Target, a NIPSNAP domain-containing protein from Betaproteobacteria: MIVEERRYSFQPGKLQVFLQRYAEQGMAVQRQYLPHLLGYYVSEVGPLNQITALWGYPSFSAREQWRAALFADPRWTAFLHEVRPLMTQQECRILKAAPFFEQTLANLLKTDLLPGEDNETSIPQP

Starting nanobody, numbered sequentially along the chain: EVQLVESGGGLVQAGGSLRLSCAASGSTSRPGIKRWYRQAPGKQRELVASIIAGTYTEYVDSVKGRFTISRDNAENTLYLQMNSLKPEDTAVYYCWDNSYSTTGRGYWGQGTQVTVSS

The two are predicted to dock like this:
Amino acid sequence: MIVEERRYSFQPGKLQVFLQRYAEQGMAVQRQYLPHLLGYYVSEVGPLNQITALWGYPSFSAREQWRAALFADPRWTAFLHEVRPLMTQQECRILKAAPFFEQTLANLLKTDLLPGEDNETSIPQP
Amino acid sequence: EVQLVESGGGLVQAGGSLRLSCAASGSTSRPGIKRWYRQAPGKQRELVASIIAGTYTEYVDSVKGRFTISRDNAENTLYLQMNSLKPEDTAVYYCWDNSYSTTGRGYWGQGTQVTVSS
Repeated sequence: MIVEERRYSFQPGKLQVFLQRYAEQGMAVQRQYLPHLLGYYVSEVGPLNQITALWGYPSFSAREQWRAALFADPRWTAFLHEVRPLMTQQECRILKAAPFFEQTLANLLKTDLLPGEDNETSIPQP
Repeated sequence: EVQLVESGGGLVQAGGSLRLSCAASGSTSRPGIKRWYRQAPGKQRELVASIIAGTYTEYVDSVKGRFTISRDNAENTLYLQMNSLKPEDTAVYYCWDNSYSTTGRGYWGQGTQVTVSS
């Protein structure tokens, strides 16, 4: 199991534009390919105009395969074309859980932290 | 407007096998994410198995080595092969699939009952 930390920096005043575009268009598309969003944060103090996103993968090879599928989707590449001009920098790191967090991370990867909406289909009663 | 319909549930003795199917009313070129969930009486719905990006499979620990998620080459039907069934596998099984949605939200099937008797 690995965690990818992605950090994006934005031009002053452009972070909120990005967040709105991501919430409306990008996040739903990204989550059709990347099932394990572990966190999505905005800098409150320190470097301003910056987000940190955490994504879980079972392996580096799974990350490569899932991201390749995502980048083959024209909706994702169109979204990136709209939002990349708002950014000043993109960074990433690949992390492993500390030993005492390994089981907790494994459990998080089995939980849907942002459950999907039921589009027009009712769930049967037990 | 895509509908998912599960089939293949039923009553089976412990140690037996069932194959669940989930047929979609449409098609898509997107691999997306496809899943099976289950809900036992008095319990919350739980994830059982997933196919991610068309090929990567994941399973909850309690079913590893016993259950296999798969799909056909046309990608219109999702399967769950369930072997070595136990009474604790008794639940309503639901398929979930987000590959057909333009908004990225998933569609749910109506569920199929699986009952494993001792």

Every structure and every effect on binding described here was computed, not measured.

## Round 1: R35→W

The change R35→W, in the binder's CDR1, was predicted to bind worse than the starting design. The arginine had formed a salt bridge with target D112, whereas tryptophan lay against neighbouring L113. A hydrophobic contact apparently could not replace the charge pair, even with new contacts to target R31 and Y33 elsewhere. The starting design remained the running best.

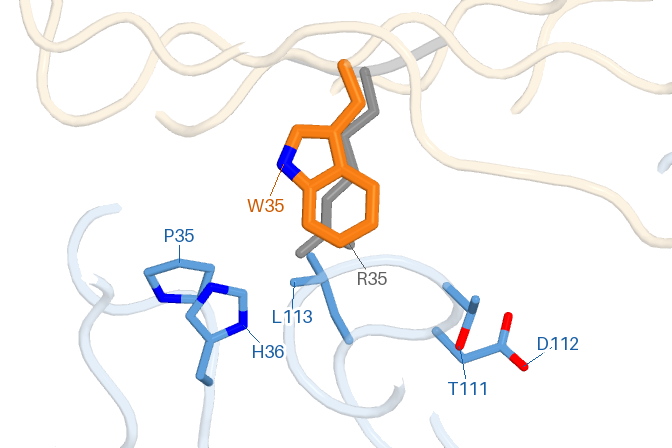
R35→W beside target P35, H36, D112 and L113, with the old side chain in gray, the new one in orange and target residues in blue. Each close-up shows one of several predicted models, with close polar atoms joined by dashes; the discussion ignores those that don't recur across predictions.

## Round 2: Y107→G

With Y107→G in CDR3, the nanobody was predicted to bind about as well as before. Neither tyrosine nor glycine made a lasting contact with the target, which suggested that the ring contributed little at this stage. The change was not kept.

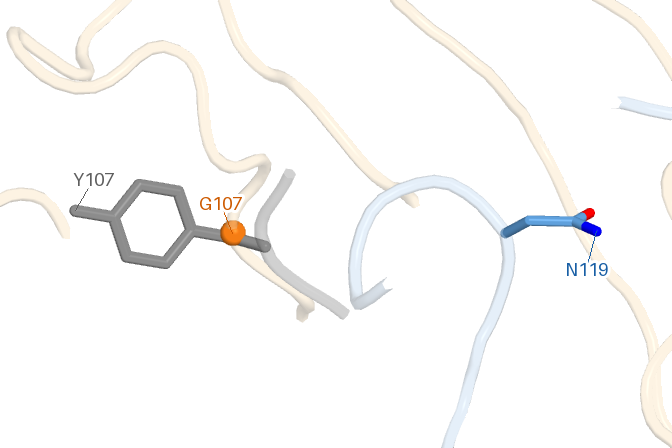
Y107→G, shown with target N119.

## Round 3: N98→P and G104→Q

Two CDR3 changes, N98→P and G104→Q, together left predicted binding essentially unchanged. Proline preserved both the packing and the backbone hydrogen bond that asparagine had made with target Q32, so these did not appear to need the side-chain amide. Glycine had grazed target A28 and Q32, and glutamine brushed a wider patch just as lightly. The binder shifted, and its R30 gained a salt bridge with target D73, but neither change was carried forward.

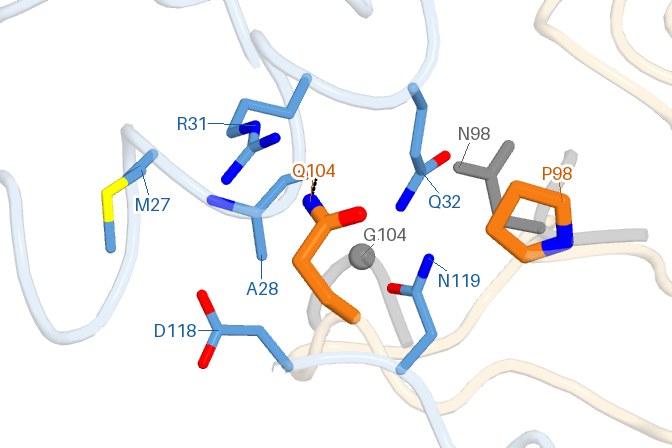
N98→P and G104→Q near target A28, R31, Q32, D118 and N119, with the old binder laid onto the new pose.

## Round 4: P31→S and N98→I

Pairing P31→S in CDR1 with N98→I in CDR3 gave a design predicted to bind worse. Proline had rested against the ring of target Y33, which serine scarcely reached. Isoleucine still touched target Q32, but the backbone hydrogen bond was gone. Either loss could have been responsible, and both changes were dropped.

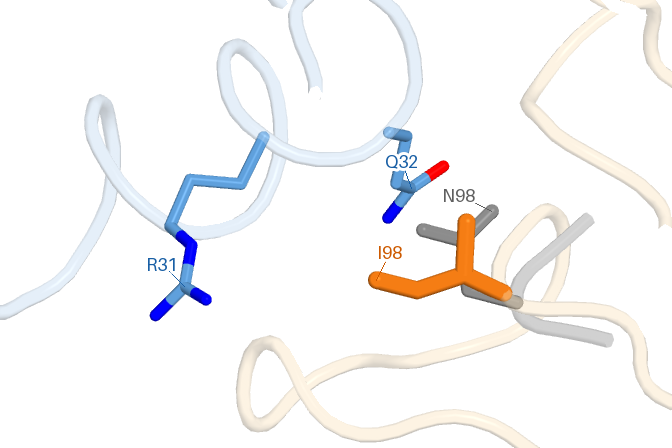
N98→I beside target R31 and Q32.

## Round 5: T103→S and R105→K

The CDR3 changes T103→S and R105→K produced a nanobody predicted to bind better. Threonine had only skimmed target A28, whereas serine hydrogen-bonded to target E120. Arginine had lain against target E117, and lysine settled further along the same tail, against D118, N119 and E120. A small hydroxyl and a flexible positive side chain both suit such an acidic stretch, although their contributions could not be separated.

Elsewhere, binder W96 gained a hydrogen bond to target N119, and binder R45 gained one to the backbone of target P124. This design became the running best.

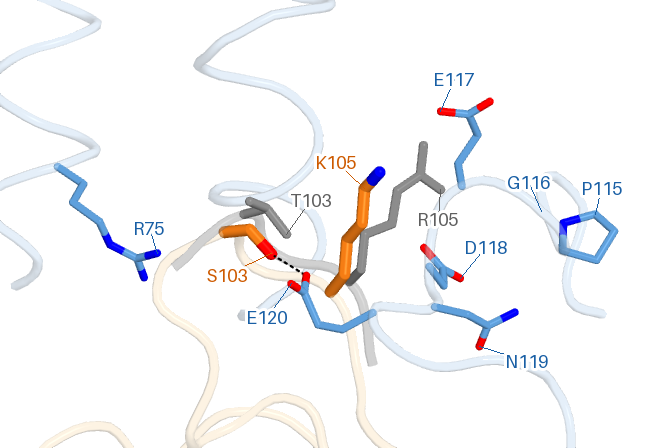
T103→S and R105→K with target R75 and the stretch from P115 to E120.

## Round 6: I52→V and N98→Y

A variant carrying I52→V in CDR2 and N98→Y in CDR3 was predicted to bind far worse than the running best. Valine kept isoleucine's contacts with target P35 and W66. Tyrosine spread across target R31, Q32 and L114 but lacked the backbone hydrogen bond to Q32. The binder also moved, and its framework residues Q39 and R45 let go of target P126 and P124. The bulky ring may have displaced it, though a cost from the shorter valine could not be excluded. Both changes were discarded.

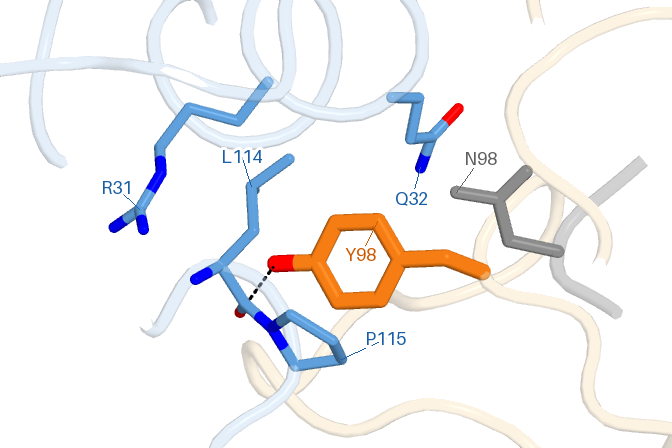
N98→Y among target R31, Q32, L114 and P115.

## Round 7: P31→V

After the single CDR1 change P31→V, the design was predicted to bind worse. Valine still met target Y33, but distant contacts rearranged: binder Q39 lost target P126, and binder R45 moved from target P124 to I123. Since the local contact survived, proline's value may have lain partly in holding the loop's shape. Proline was retained.

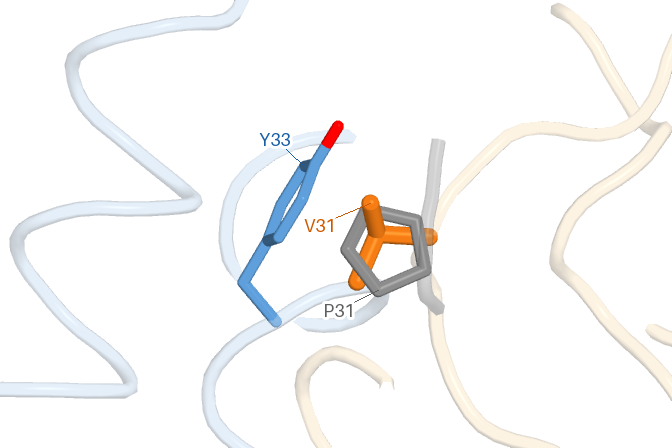
P31→V next to target Y33.

## Round 8: S99→G and G106→L

Combining S99→G and G106→L in CDR3 made predicted binding far worse. Serine had touched target Q32 only lightly, but the backbone of binder G106 had hydrogen-bonded to the backbone of target D118 and E120. The variant could not be placed reliably on the target, so its contacts were unknown. Leucine may have obstructed the close approach of the backbones, or the new glycine may have loosened the loop. Neither was kept.

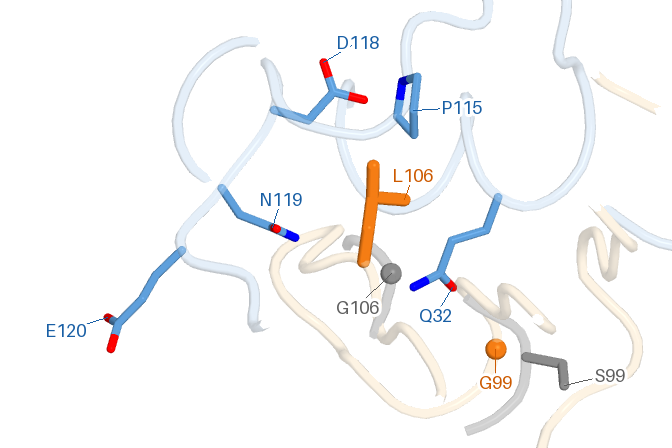
S99→G and G106→L, shown with target Q32, P115, D118, N119 and E120.

## Round 9: A53→N

With A53→N in CDR2, the nanobody was predicted to bind better. Alanine had simply rested on target W66. Asparagine kept that contact, reached target Y33 and hydrogen-bonded to its backbone. The short amide seemed well matched to a site offering a backbone partner beside aromatic rings, and it apparently outweighed a lost contact between binder Y56 and target A62. The change joined the running best.

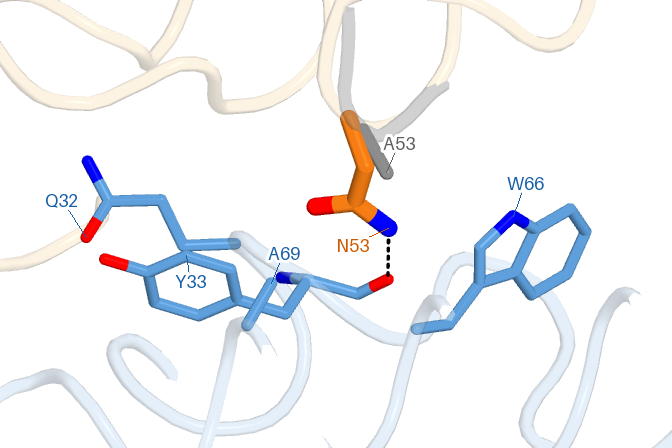
A53→N among target Q32, Y33, W66 and A69.

## Round 10: S29→F

The CDR1 change S29→F gave a design predicted to bind far worse. Neither residue had a persistent contact with the target. Elsewhere, binder R45 lost its packing against target P124, and binder W96 lost its hydrogen bond to target N119, but nothing at position 29 explained why. Serine stayed.

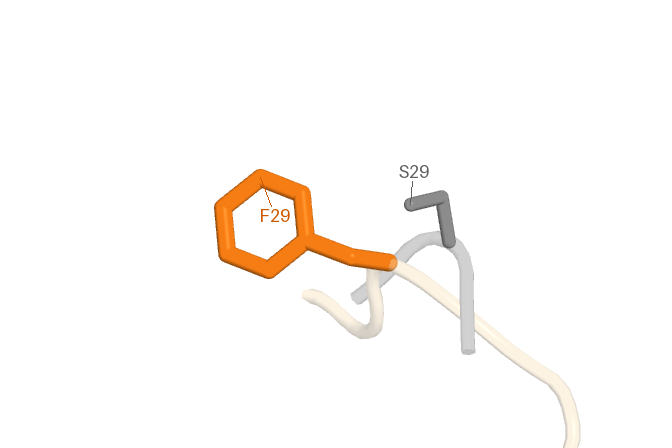
S29→F, with no target residue close enough to be drawn.

## Round 11: R30→M and K105→G

Predicted binding was far worse when R30→M in CDR1 was combined with K105→G in CDR3.Methionine removed a close approach of like charges between binder R30 and target R75, and it lay against target Q32 and Y33. Glycine, however, gave up nearly all of lysine's contact with target A28, D118, N119 and E120. Binder R45 and W96 also lost their hydrogen bonds to the target's tail. Removing the lysine was the likelier cause, although neither change was tested alone, and both were dropped.

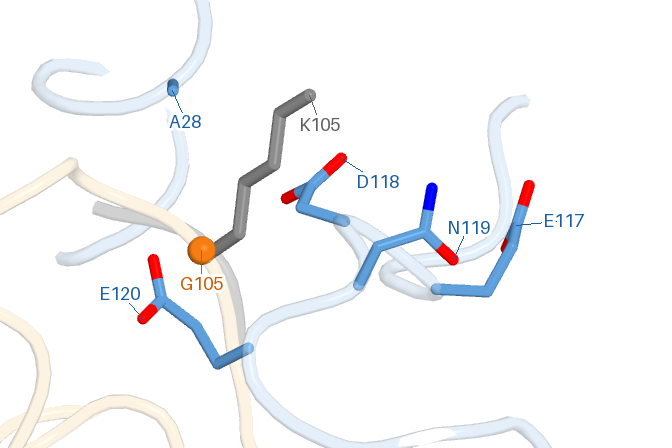
K105→G with target A28 and the stretch from E117 to E120.

## Round 12: K34→Q

The K34→Q variant, altered in CDR1, was predicted to bind much like the running best. Neither side chain engaged the target steadily. Binder S101 exchanged its backbone hydrogen bond to target Q32 for a hydrogen bond to target E120, while binder N53 lost its hold on target Y33. These rearrangements brought no clear net effect, and lysine was kept.

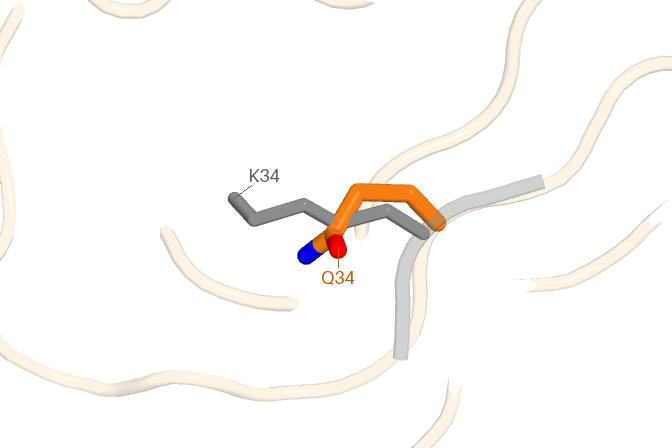
K34→Q, with no target residue near enough to appear.

## Round 13: S103→N

Making S103→N in CDR3 yielded a nanobody predicted to bind worse. Serine's hydrogen bond to target E120 disappeared, and asparagine only brushed target A28 and R75. Binder K105 also slipped from target D118 and N119, and binder W96 lost its bond to N119. Threonine had not made the E120 bond either, which suggested that the site suited a very small polar side chain. The running best kept its serine.

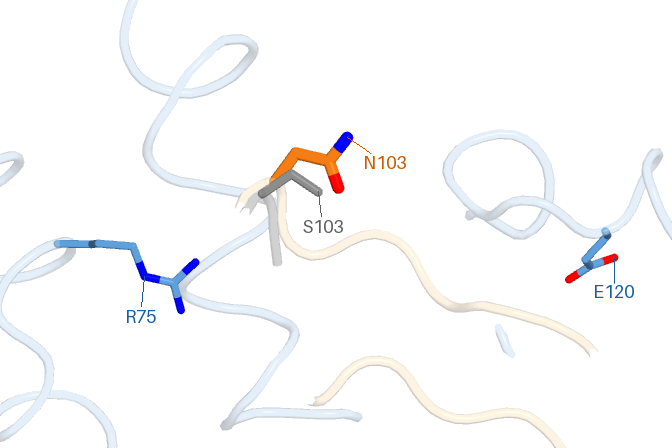
S103→N, shown with target R75 and E120.

## Round 14: P31→S and N53→R

When P31→S in CDR1 was joined by N53→R in CDR2, the design was predicted to bind far worse. Both original residues had touched target Y33, and the asparagine had also bonded to its backbone and lain against target W66. No dependable model of the new complex emerged. A long, charged arginine may have fitted poorly beside these rings, but the serine had also been part of an unfavourable pair in round 4. Neither change was adopted.

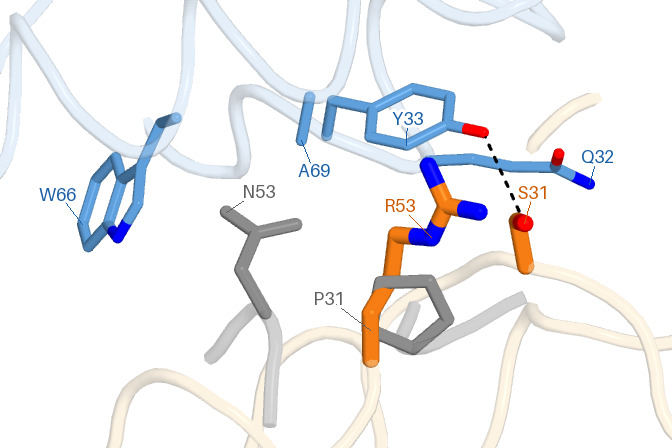
P31→S and N53→R with target Q32, Y33, W66 and A69.

## Round 15: Y56→T

The CDR2 change Y56→T led to a design predicted to bind better. Tyrosine had lain against target P58 and W66. Threonine gave up P58 but stayed against W66 and added a hydrogen bond to it. Nearby, binder N53 now reached target A69, and binder T55 met target Q65, as though the smaller side chain let CDR2 settle closer to this helix. Binder K64 also no longer sat near the like charge of target K110. The variant became the running best.

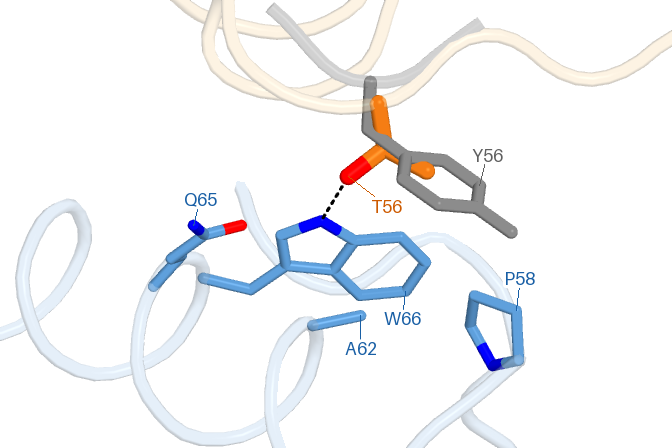
Y56→T beside target P58, A62, Q65 and W66.

## Round 16: E58→V

With E58→V in CDR2, the nanobody was predicted to bind far worse. Glutamate had hydrogen-bonded to target H36, which valine's short, nonpolar side chain could not do. The variant had no convincing position on the target, so the importance of that bond remained an inference. Glutamate was retained.

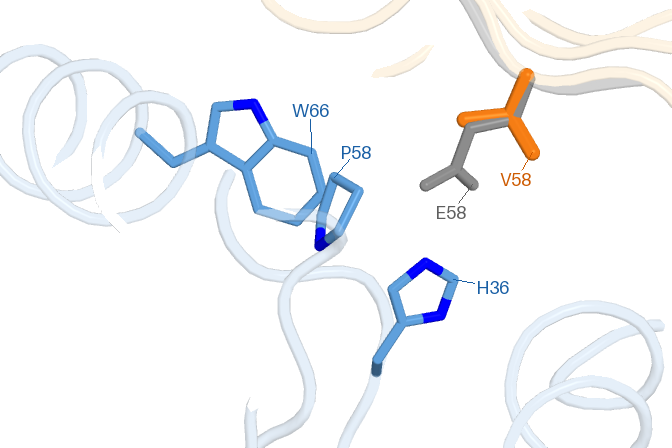
E58→V near target H36, P58 and W66, with the variant laid onto the earlier design's pose.

## The resulting design

The best design overall carried A53→N, Y56→T, T103→S and R105→K. It was predicted to bind far better than the starting nanobody, and its interface was modelled with confidence.

Final sequence: EVQLVESGGGLVQAGGSLRLSCAASGSTSRPGIKRWYRQAPGKQRELVASIINGTTTEYVDSVKGRFTISRDNAENTLYLQMNSLKPEDTAVYYCWDNSYSTSGKGYWGQGTQVTVSS

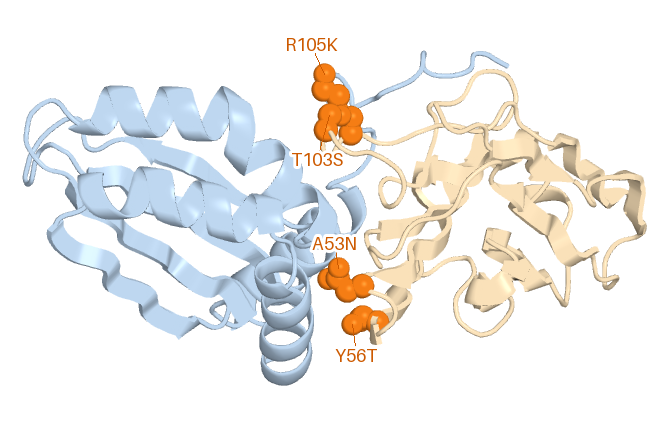
The whole final complex, with the target in pale blue, the binder in pale orange and the side chains that differ from the start as orange spheres.

## What the predictions favoured

Around target Y33 and W66, the predictions favoured compact binder residues: proline at 31, and asparagine at 53 and threonine at 56, both of which combined packing with a hydrogen bond. They also favoured keeping binder E58 for target H36 and binder R35 for target D112. At binder position 98, the backbone hydrogen bond to target Q32 seemed to matter more than the amide.

Along the target's acidic tail, the preferred binder had a small hydroxyl at 103, lysine at 105 and glycine at 106, whose backbone paired with the target's. Binder W96 and R45 extended this hold to target N119 and P124, and their contacts often disappeared in designs predicted to bind worse.

Among single changes, the predictions argued against hydrophobic replacements for binder R35 or E58, valine at 31, asparagine at 103 and phenylalanine at 29, even though that position made no steady contact. Paired changes gave less certain warnings against serine at 31, arginine at 53, bulky side chains at 98 or 106, and removal of the side chain at 105.